Scientist: The target is the SpoIIAA-like protein from Geothermobacter hydrogeniphilus: MDLWFDEKNNIAYIVLTGTLNKDIVLEALESTINCDKYKNGMCRLWDLRNADFSELKSEDIMSIATKSCKLSSTVSEVNVAIVVKDDLDYGLSRMFQSYTNRTSQNMVFRTIEEAEQWLMEVG

The starting nanobody, numbered sequentially along its chain, is: QVQLQESGGGLVQAGGSLRLSCAASERISNNYAVGWFRQGPGKEREFAAAIMFLYDRTYYADSVKGRFTISRDNDKNTVYLQMNSLKPDDTAVYYCAAESLRYGTTSAIRSPSGYWGQGTQVTVSS

In silico complex, binder last:
């Protein structure tokens, strides 16, 4: 996991590579929001273009959505961008999106540039 | 331990160009940024340009925007600073520095505490 913070644009960047499971995703979120560099109100960008979603099932996506909402309740709700490279990963990310959209938006993109533009317009 | 070595400095007439190189002793991880900093006579060291390896994102001081271009060659473990339209005020010792951004902020790009080179002198004559 790589984690870094753009203070000027108020974005936390989370980069995951390799095979994902529920615990890896939730641990990454927890590490992000508990990092001393994470300022409350920072939007989050998940760079998953080099991550492998093959072990994630629909039930895992629902569990991630539920537990991530609970974990992130300790900080302000913010817009979240998810960046993926292929159609399967896009579909699973859209499923996650559908389980979590209430007061903040989770959006799925194919490029870092599109995700950043969206976060800066709405954020 | 990464060691950085600058080269490409020298004497050039105003309006001329130079290309500086910052060679690393080993491959630098993609979670790093490499920046160029300069210290003119009697001045404090100041930020000039940087490249963040993850996404090849570039940063420039206002004083060099449009004249300097930073780039890298992954195969050679080298970061370049192309300096065009040089002015006497660009006269300085130029240092490169590498900073890990893992669990860090982008403000560290402009104020690194990581690895530094020894510097290369650039002198611009009128």
């Amino acid at each position: 996991m790589d984690l870094w913070f753009d203070e000027k644009n108020n974005i936390a960047y989370i980069v995951l590579t390799g095979t994902l499971n529920k615990d890896i995703v939730l641990e990454a979120l927890e590490s992000t929001i508990n990092c001393d560099k994470y300022k409350n109100g920072m939007c989050r960008l998940w760079d998953l273009r080099n991550a492998d979603f093959s072990e994630l099932k629909s039930e895992d996506i629902m569990s991630i959505a539920t537990k991530s909402c609970k974990l992130s309740s300790t900080v302000s709700e913010v817009n979240v961008a998810i960046v993926v490279k292929d159609d399967l990963d896009y579909g699973l990310s859209r499923m996650f999106q559908s389980y979590t959209n209430r007061t903040s938006q989770n959006m799925v993109f194919r490029t870092i540039e599109e995700a950043e533009q969206w976060l800066m317009e709405v954020g | 331990q990464v060691q950085l070595q600058e080269s490409g400095g020298g004497l050039v007439q105003a309006g001329g160009s130079l290309r500086l190189s910052c060679a690393a002793s080993e491959r630098i991880s993609n979670n790093y940024a490499v920046g160029w900093f300069r210290q003119g006579p009697g001045k404090e060291r100041e930020f000039a340009a940087a490249i963040m390896f993850l996404y090849d994102r570039t940063y420039y001081a206002d004083s060099v925007k449009g004249r300097f271009t930073i780039s890298r060659d992954n195969d050679k473990n080298t970061v370049y600073l192309q300096m065009n339209s040089l002015k006497p005020d660009d006269t300085a010792v130029y240092y490169c520095a590498a900073e890990s951004l893992r669990y860090g902020t982008t403000s560290a790009i402009r104020s690194p505490s990581g690895y530094w080179g020894q510097g290369t002198q650039v002198t611009v004559s009128s």

Colleague: However plausible they seem, the structures and binding effects here are computed, not measured.

Scientist: Take aspartate in place of the binder's Glu99, threonine in place of Arg102 and histidine in place of Tyr103. Does this mutant bind more tightly or more loosely?

Colleague: More loosely, by prediction, so the starting design remains the incumbent. In CDR3, Arg102 forms a salt bridge with target Asp2 and a hydrogen bond to the backbone of target Met1; threonine only grazes them, which may explain the loss. His103 keeps the backbone pairing with target Leu3, and residue 99 makes no lasting contact either way.

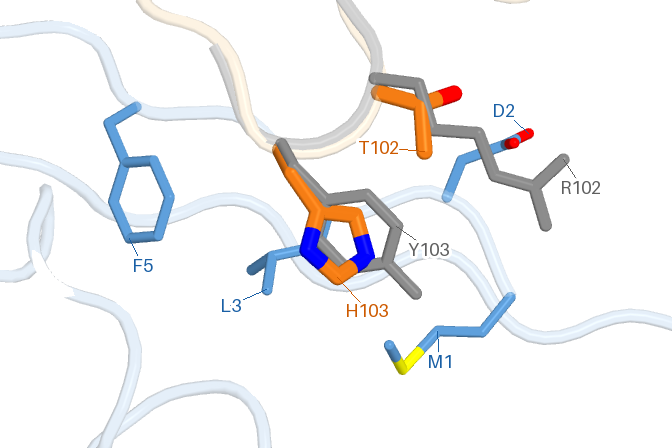
Histidine in place of Tyr103 and threonine in place of Arg102 near target Met1, Asp2 and Leu3, with old side chains gray, new ones orange and target residues blue. Throughout, dashed lines are the polar contacts of just the one model drawn; the discussion ignores those that don't recur across predictions.

Scientist: Valine in place of Leu54, leucine in place of Tyr55 and tyrosine in place of Arg57: stronger or weaker?

Colleague: Far weaker in the model, with no reliable placement on the target. In the incumbent's CDR2, Leu54 rests on target Trp4. Tyr55 lies against the target's Trp4, Tyr13 and Ile112 and hydrogen-bonds to its Asp47, while Arg57 pairs with its Glu116. The mutant gives up both the hydroxyl and the charge behind those polar links.

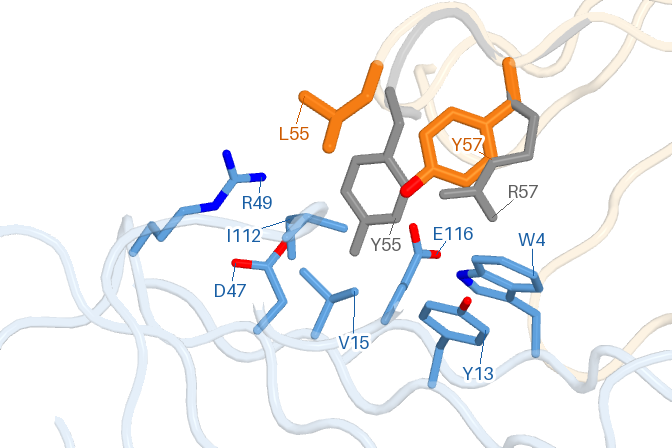
Leucine in place of Tyr55 and tyrosine in place of Arg57, overlaid on the incumbent's pose near target Trp4, Tyr13, Asp47 and Glu116.

Scientist: How would binding shift with glycine in place of Arg57 and histidine in place of Tyr103?

Colleague: It is expected to weaken sharply, and the docking becomes uncertain. His103 has already appeared with its backbone pairing to target Leu3 intact, so suspicion falls on glycine, which has no side chain to offer target Glu116.

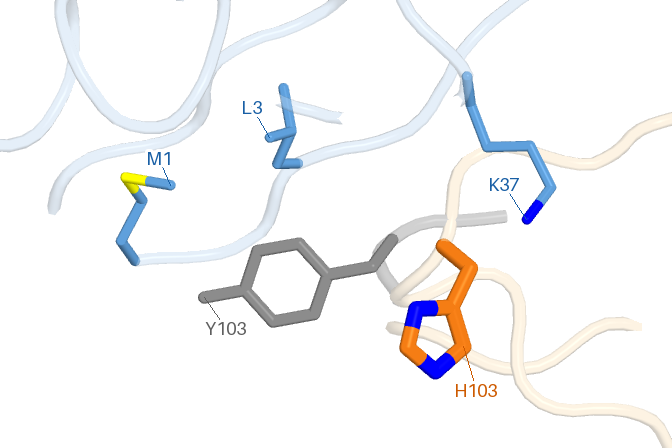
Histidine in place of Tyr103, overlaid on the incumbent's pose near target Met1, Leu3 and Lys37.

Scientist: Is binding tighter or looser with tryptophan in place of Tyr55 and glycine in place of both Leu101 and Arg102?

Colleague: Much looser, the prediction says, with no dependable pose. Tryptophan is bulkier than tyrosine and lacks its hydroxyl for target Asp47. The glycines remove the salt bridge to target Asp2 and Leu101's faint touch on target Leu3 and Trp4, and may make CDR3 floppier.

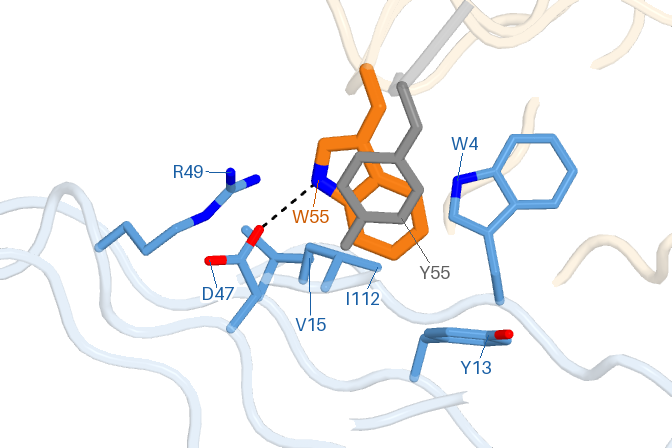
Tryptophan in place of Tyr55 near target Trp4, Tyr13, Asp47 and Ile112.

Scientist: Stronger or weaker with tyrosine in place of Arg57 and methionine in place of Thr106?

Colleague: Predicted to be far weaker, without a clear binding position. Neutral tyrosine cannot replace the salt bridge to target Glu116. Thr106 pairs backbones with target Phe5 and sits against target Trp4 and Asp6, where a longer side chain might not fit.

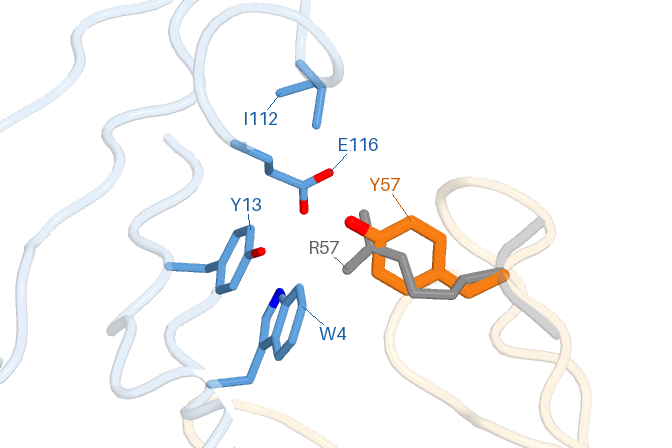
Tyrosine in place of Arg57, overlaid on the incumbent's pose near target Tyr13, Ile112 and Glu116.

Scientist: What would asparagine in place of Tyr55 and leucine in place of Thr106 do?

Colleague: Modelled binding drops steeply, and no trustworthy complex emerges. Asparagine can hydrogen-bond, but has no ring to lay against target Trp4 and Tyr13. Leucine also lacks threonine's branching next to the backbone, which favors an extended strand.

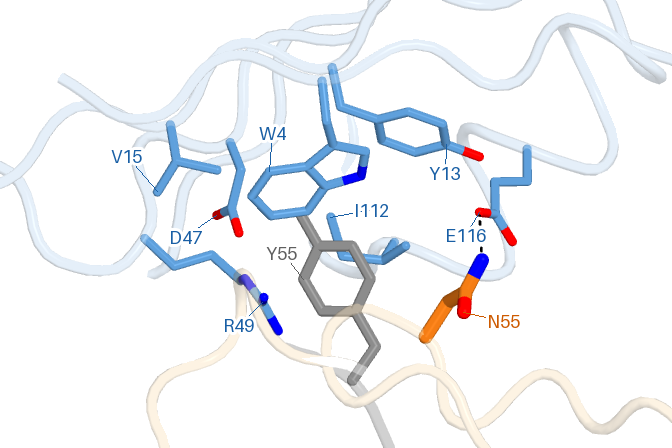
Asparagine in place of Tyr55 near target Trp4, Tyr13, Asp47 and Ile112.

Scientist: With phenylalanine in place of Met52, proline in place of Leu101 and leucine in place of Gly104, is the hold tighter or looser?

Colleague: Far looser as computed, with the pose unresolved. Met52 lies against target Trp4, and a rigid ring may fit there less easily. Proline could distort CDR3 just ahead of its pairing stretch, where Gly104 bonds to the backbone of target Phe5.

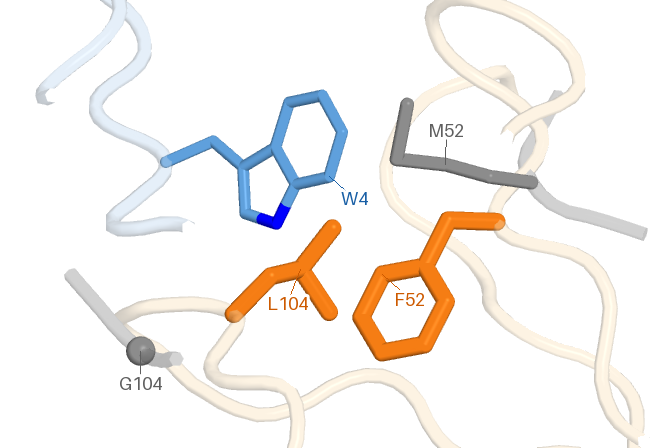
Leucine in place of Gly104 and phenylalanine in place of Met52 near target Trp4.

Scientist: Serine in place of Asn31, histidine in place of Leu54 and histidine in place of Tyr103: stronger or weaker?

Colleague: Stronger, by prediction, and this mutant becomes the incumbent. His54 keeps leucine's contact with target Trp4 and adds packing and a hydrogen bond with target Asp2. A polar ring plausibly suits that mixed aromatic and acidic patch, though the mutations share the credit. Ser31 in CDR1 still only brushes target Asp2, His103 keeps its contacts with target Leu3, and the binder's Thr106 loses touch with target Trp4.

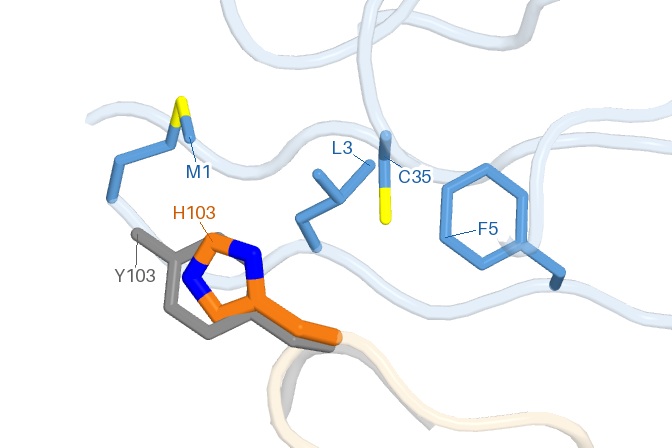
Histidine in place of Tyr103 near target Met1, Leu3, Phe5 and Cys35.

Scientist: How does binding respond to proline in place of Ser31, tyrosine in place of Arg57 and threonine in place of Gly104?

Colleague: It is expected to fall a long way, with no convincing placement. Again nothing at position 57 can form the salt bridge to target Glu116. Proline may also reshape CDR1, and threonine adds bulk where the binder meets target Phe5.

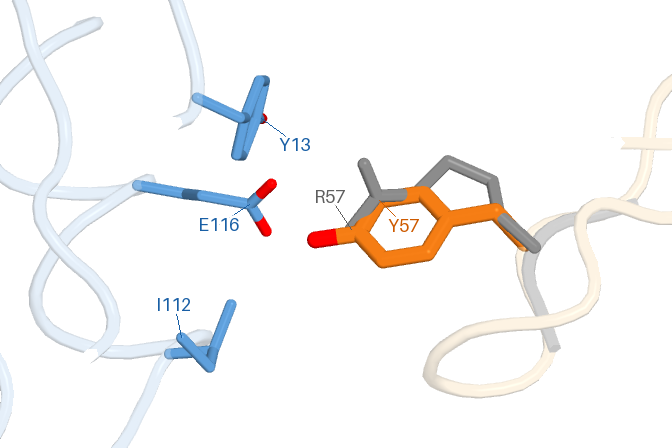
Tyrosine in place of Arg57, overlaid on the incumbent's pose near target Tyr13, Ile112 and Glu116.

Scientist: Tighter or looser with asparagine in place of His54, isoleucine in place of Leu101 and arginine in place of Ser107?

Colleague: Much looser in the model, and the arrangement is uncertain. Asparagine lacks the ring that His54 sets against target Asp2 and Trp4. Ser107 hydrogen-bonds to target Glu7, and arginine, despite its complementary charge, may be too long there.

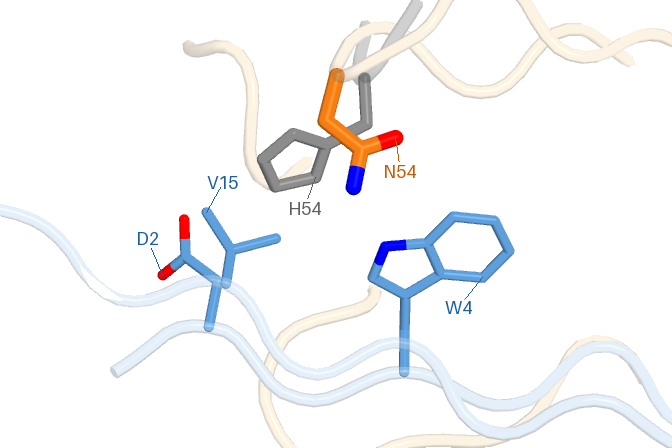
Asparagine in place of His54 near target Asp2, Trp4 and Val15.

Scientist: Arginine in place of Gly104 and valine in place of Thr106: stronger or weaker?

Colleague: Computed to be stronger, so both carry forward into a new incumbent. Both positions keep their backbone bonds to target Phe5, and Val106 still rests on target Asp6. Arginine and valine each favor a strand more than glycine does, which may steady the pairing. Elsewhere, His54 gains contact with target Val15 and Tyr55 settles against target Asp47, while Ser107 loses its bond to target Glu7.

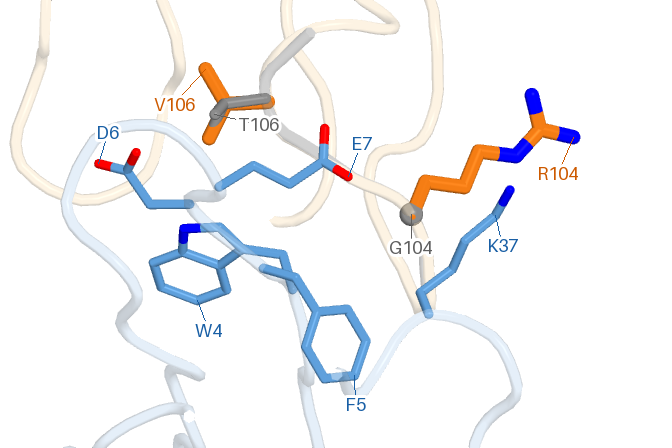
Valine in place of Thr106 and arginine in place of Gly104 near target Phe5, Asp6, Glu7 and Lys37.

Scientist: What shift comes from isoleucine in place of Ser31, lysine in place of Arg57 and arginine in place of Ser107?

Colleague: A large predicted weakening, with no settled pose. Lysine keeps the charge but may not reproduce arginine's reach and forked grip on target Glu116. The other mutations put bulk where small serines skim target Asp2 and Glu7, so the cause is ambiguous.

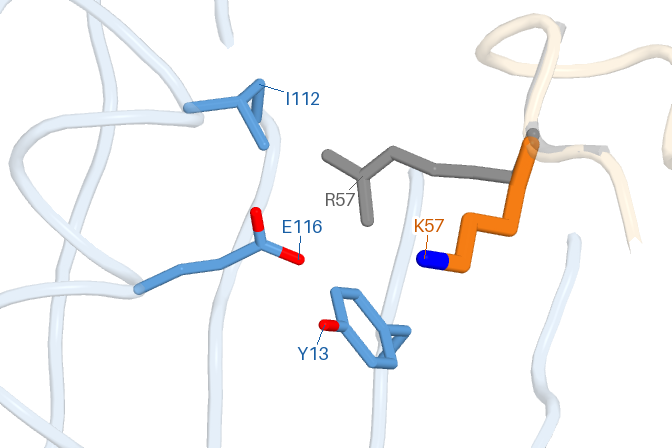
Lysine in place of Arg57, overlaid on the incumbent's pose near target Tyr13, Ile112 and Glu116.

Scientist: Does asparagine in place of Ser31, with glycine in place of Arg104, bind more tightly or more loosely than the incumbent?

Colleague: More loosely, as modelled. These reversions keep the backbone bond to target Phe5; Asn31 now leans on target Asp2, and Ser107 regains its bond to target Glu7. However, Arg102 loses its salt bridge to target Asp2. That loss or glycine's flexibility may outweigh the gains.

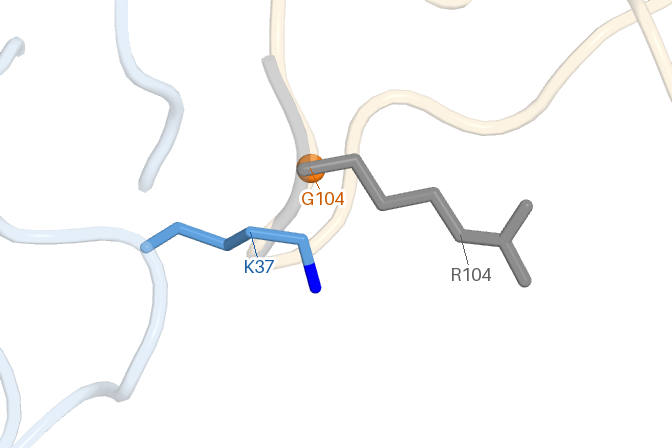
Glycine in place of Arg104 near target Lys37.

Scientist: Stronger or weaker with tryptophan in place of Tyr55, lysine in place of Arg102 and tyrosine in place of Arg104?

Colleague: Far weaker by prediction, with no credible docking. Tryptophan again removes the hydroxyl serving target Asp47 and may crowd that site. The other mutations alter the partner of target Asp2 and put a ring beside the pairing with target Phe5.

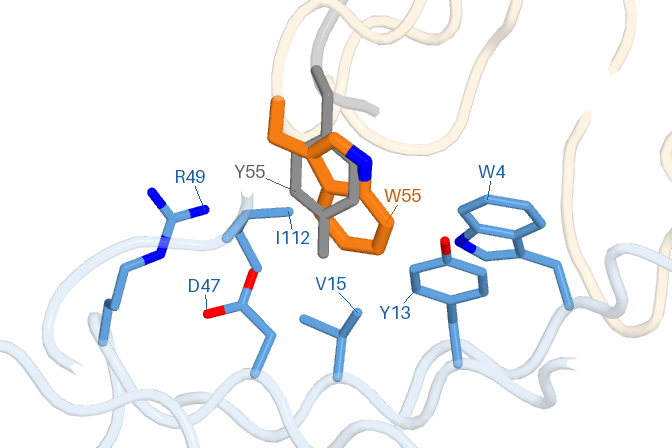
Tryptophan in place of Tyr55 near target Trp4, Tyr13, Asp47 and Ile112.

Scientist: How would binding move with aspartate in place of Ser31, glycine in place of Arg102 and threonine in place of Ser107?

Colleague: It is expected to weaken greatly, leaving the pose in doubt. Target Asp2 loses its positive partner and gains a negative neighbor, so repulsion is plausible. Threonine is a modest change at a position only grazing target Glu7.

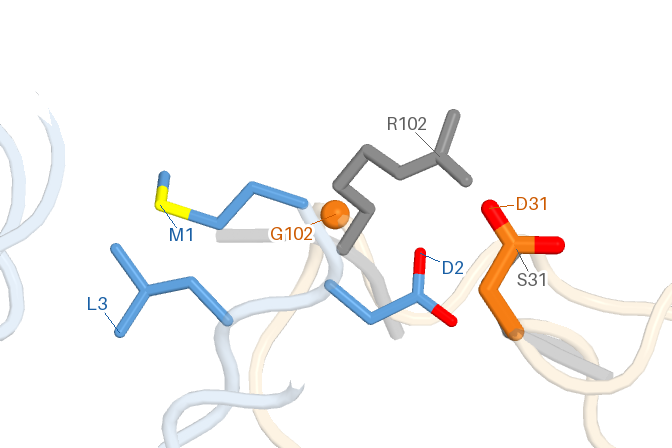
Glycine in place of Arg102 and aspartate in place of Ser31, overlaid on the incumbent's pose near target Met1, Asp2 and Leu3.

Scientist: Tighter or looser with serine in place of Leu101, aspartate in place of His103 and lysine in place of Arg104?

Colleague: Much looser, the model suggests, with no firm placement. His103 and Arg104 pair with the backbone of target Leu3 and Phe5, and aspartate is a poor strand former. Leu101 hardly meets the target but might support the loop's shape.

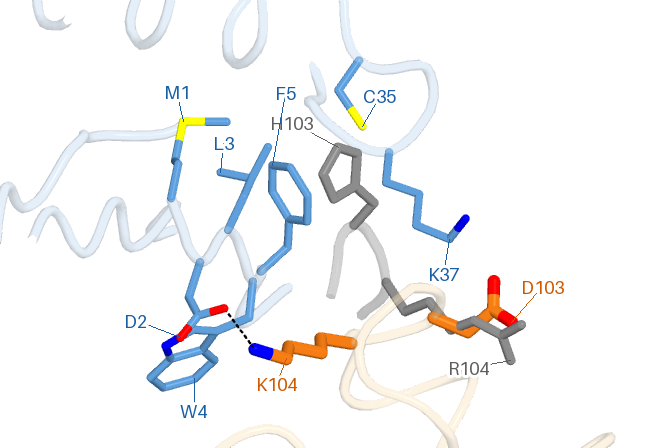
Lysine in place of Arg104 and aspartate in place of His103 near target Asp2, Leu3, Phe5 and Lys37.

Scientist: Isoleucine in place of His54, tyrosine in place of His103 and serine in place of Thr105: stronger or weaker?

Colleague: Weaker in the prediction. Ile54 keeps contact with target Trp4 but loses target Val15 and the hydrogen bond to target Asp2, consistent with histidine suiting that patch. Tyr103 adds packing against target Leu3, and Ser105 gains a hydrogen bond to target Glu7 while losing touch with target Lys37.

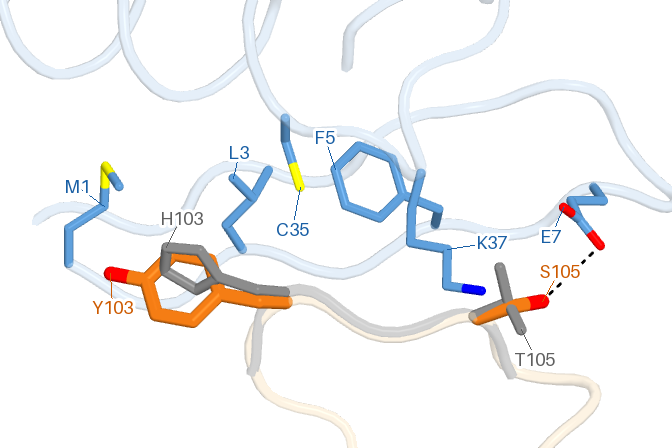
Tyrosine in place of His103 and serine in place of Thr105 near target Leu3, Glu7 and Lys37.

Scientist: What happens with aspartate in place of Glu99 and asparagine in place of both Arg102 and Thr105?

Colleague: Binding is predicted to strengthen, making this the incumbent. Asn102 trades the salt bridge with target Asp2 for a hydrogen bond to the backbone of target Leu3. Asn105 hydrogen-bonds to target Glu7 while keeping threonine's packing on target Glu7 and Lys37. His103 also gains contact with target Cys35, and Ser107 bonds to target Glu7 again. The amides seem to suit this strand edge, although no mutation is tested alone, including Asp99, which still lacks a steady contact.

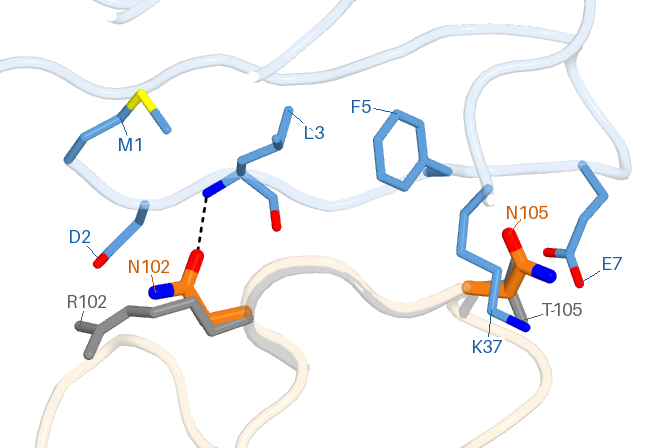
Asparagine in place of both Thr105 and Arg102 near target Asp2, Leu3, Glu7 and Lys37.

Scientist: Which design is best overall?

Colleague: That last mutant, with a confidently modelled interface and far stronger predicted binding than the start. It carries Ser31, His54, Asp99, Asn102, His103, Arg104, Asn105 and Val106: QVQLQESGGGLVQAGGSLRLSCAASERISNSYAVGWFRQGPGKEREFAAAIMFHYDRTYYADSVKGRFTISRDNDKNTVYLQMNSLKPDDTAVYYCAADSLNHRNVSAIRSPSGYWGQGTQVTVSS

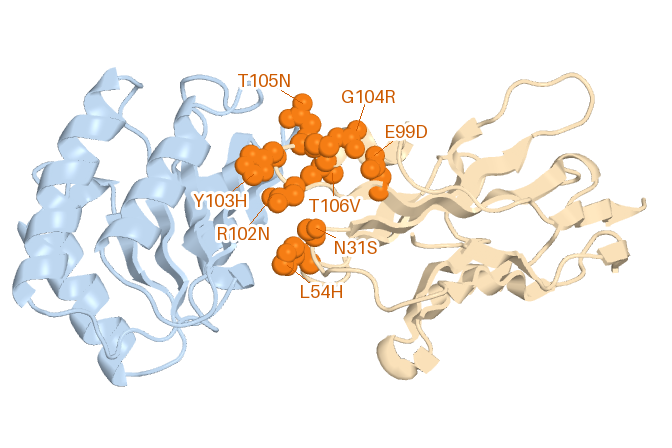
The final complex, with the target pale blue, the binder pale orange and side chains that differ from the start as orange spheres.

Scientist: What does this target want from a binder?

Colleague: The predictions favor a CDR3 that pairs backbones with target Leu3 and Phe5 through binder positions 103, 104 and 106, best filled here by histidine, arginine and valine. Small polar side chains at 102, 105 and 107 supply hydrogen bonds to the target's Leu3 backbone and Glu7; the salt bridge from 102 appears dispensable.

In CDR2, they favor Met52 against target Trp4, a polar ring at 54 spanning target Asp2 and Trp4, tyrosine at 55 for the hydrophobic patch and target Asp47, and arginine at 57 for target Glu116.

They argue against replacing the binder's Tyr55, Arg57 or Leu101, enlarging Ser107, putting long side chains at 106, or bringing negative charge near target Asp2. Those mutations always come alongside others, so each warning remains an inference.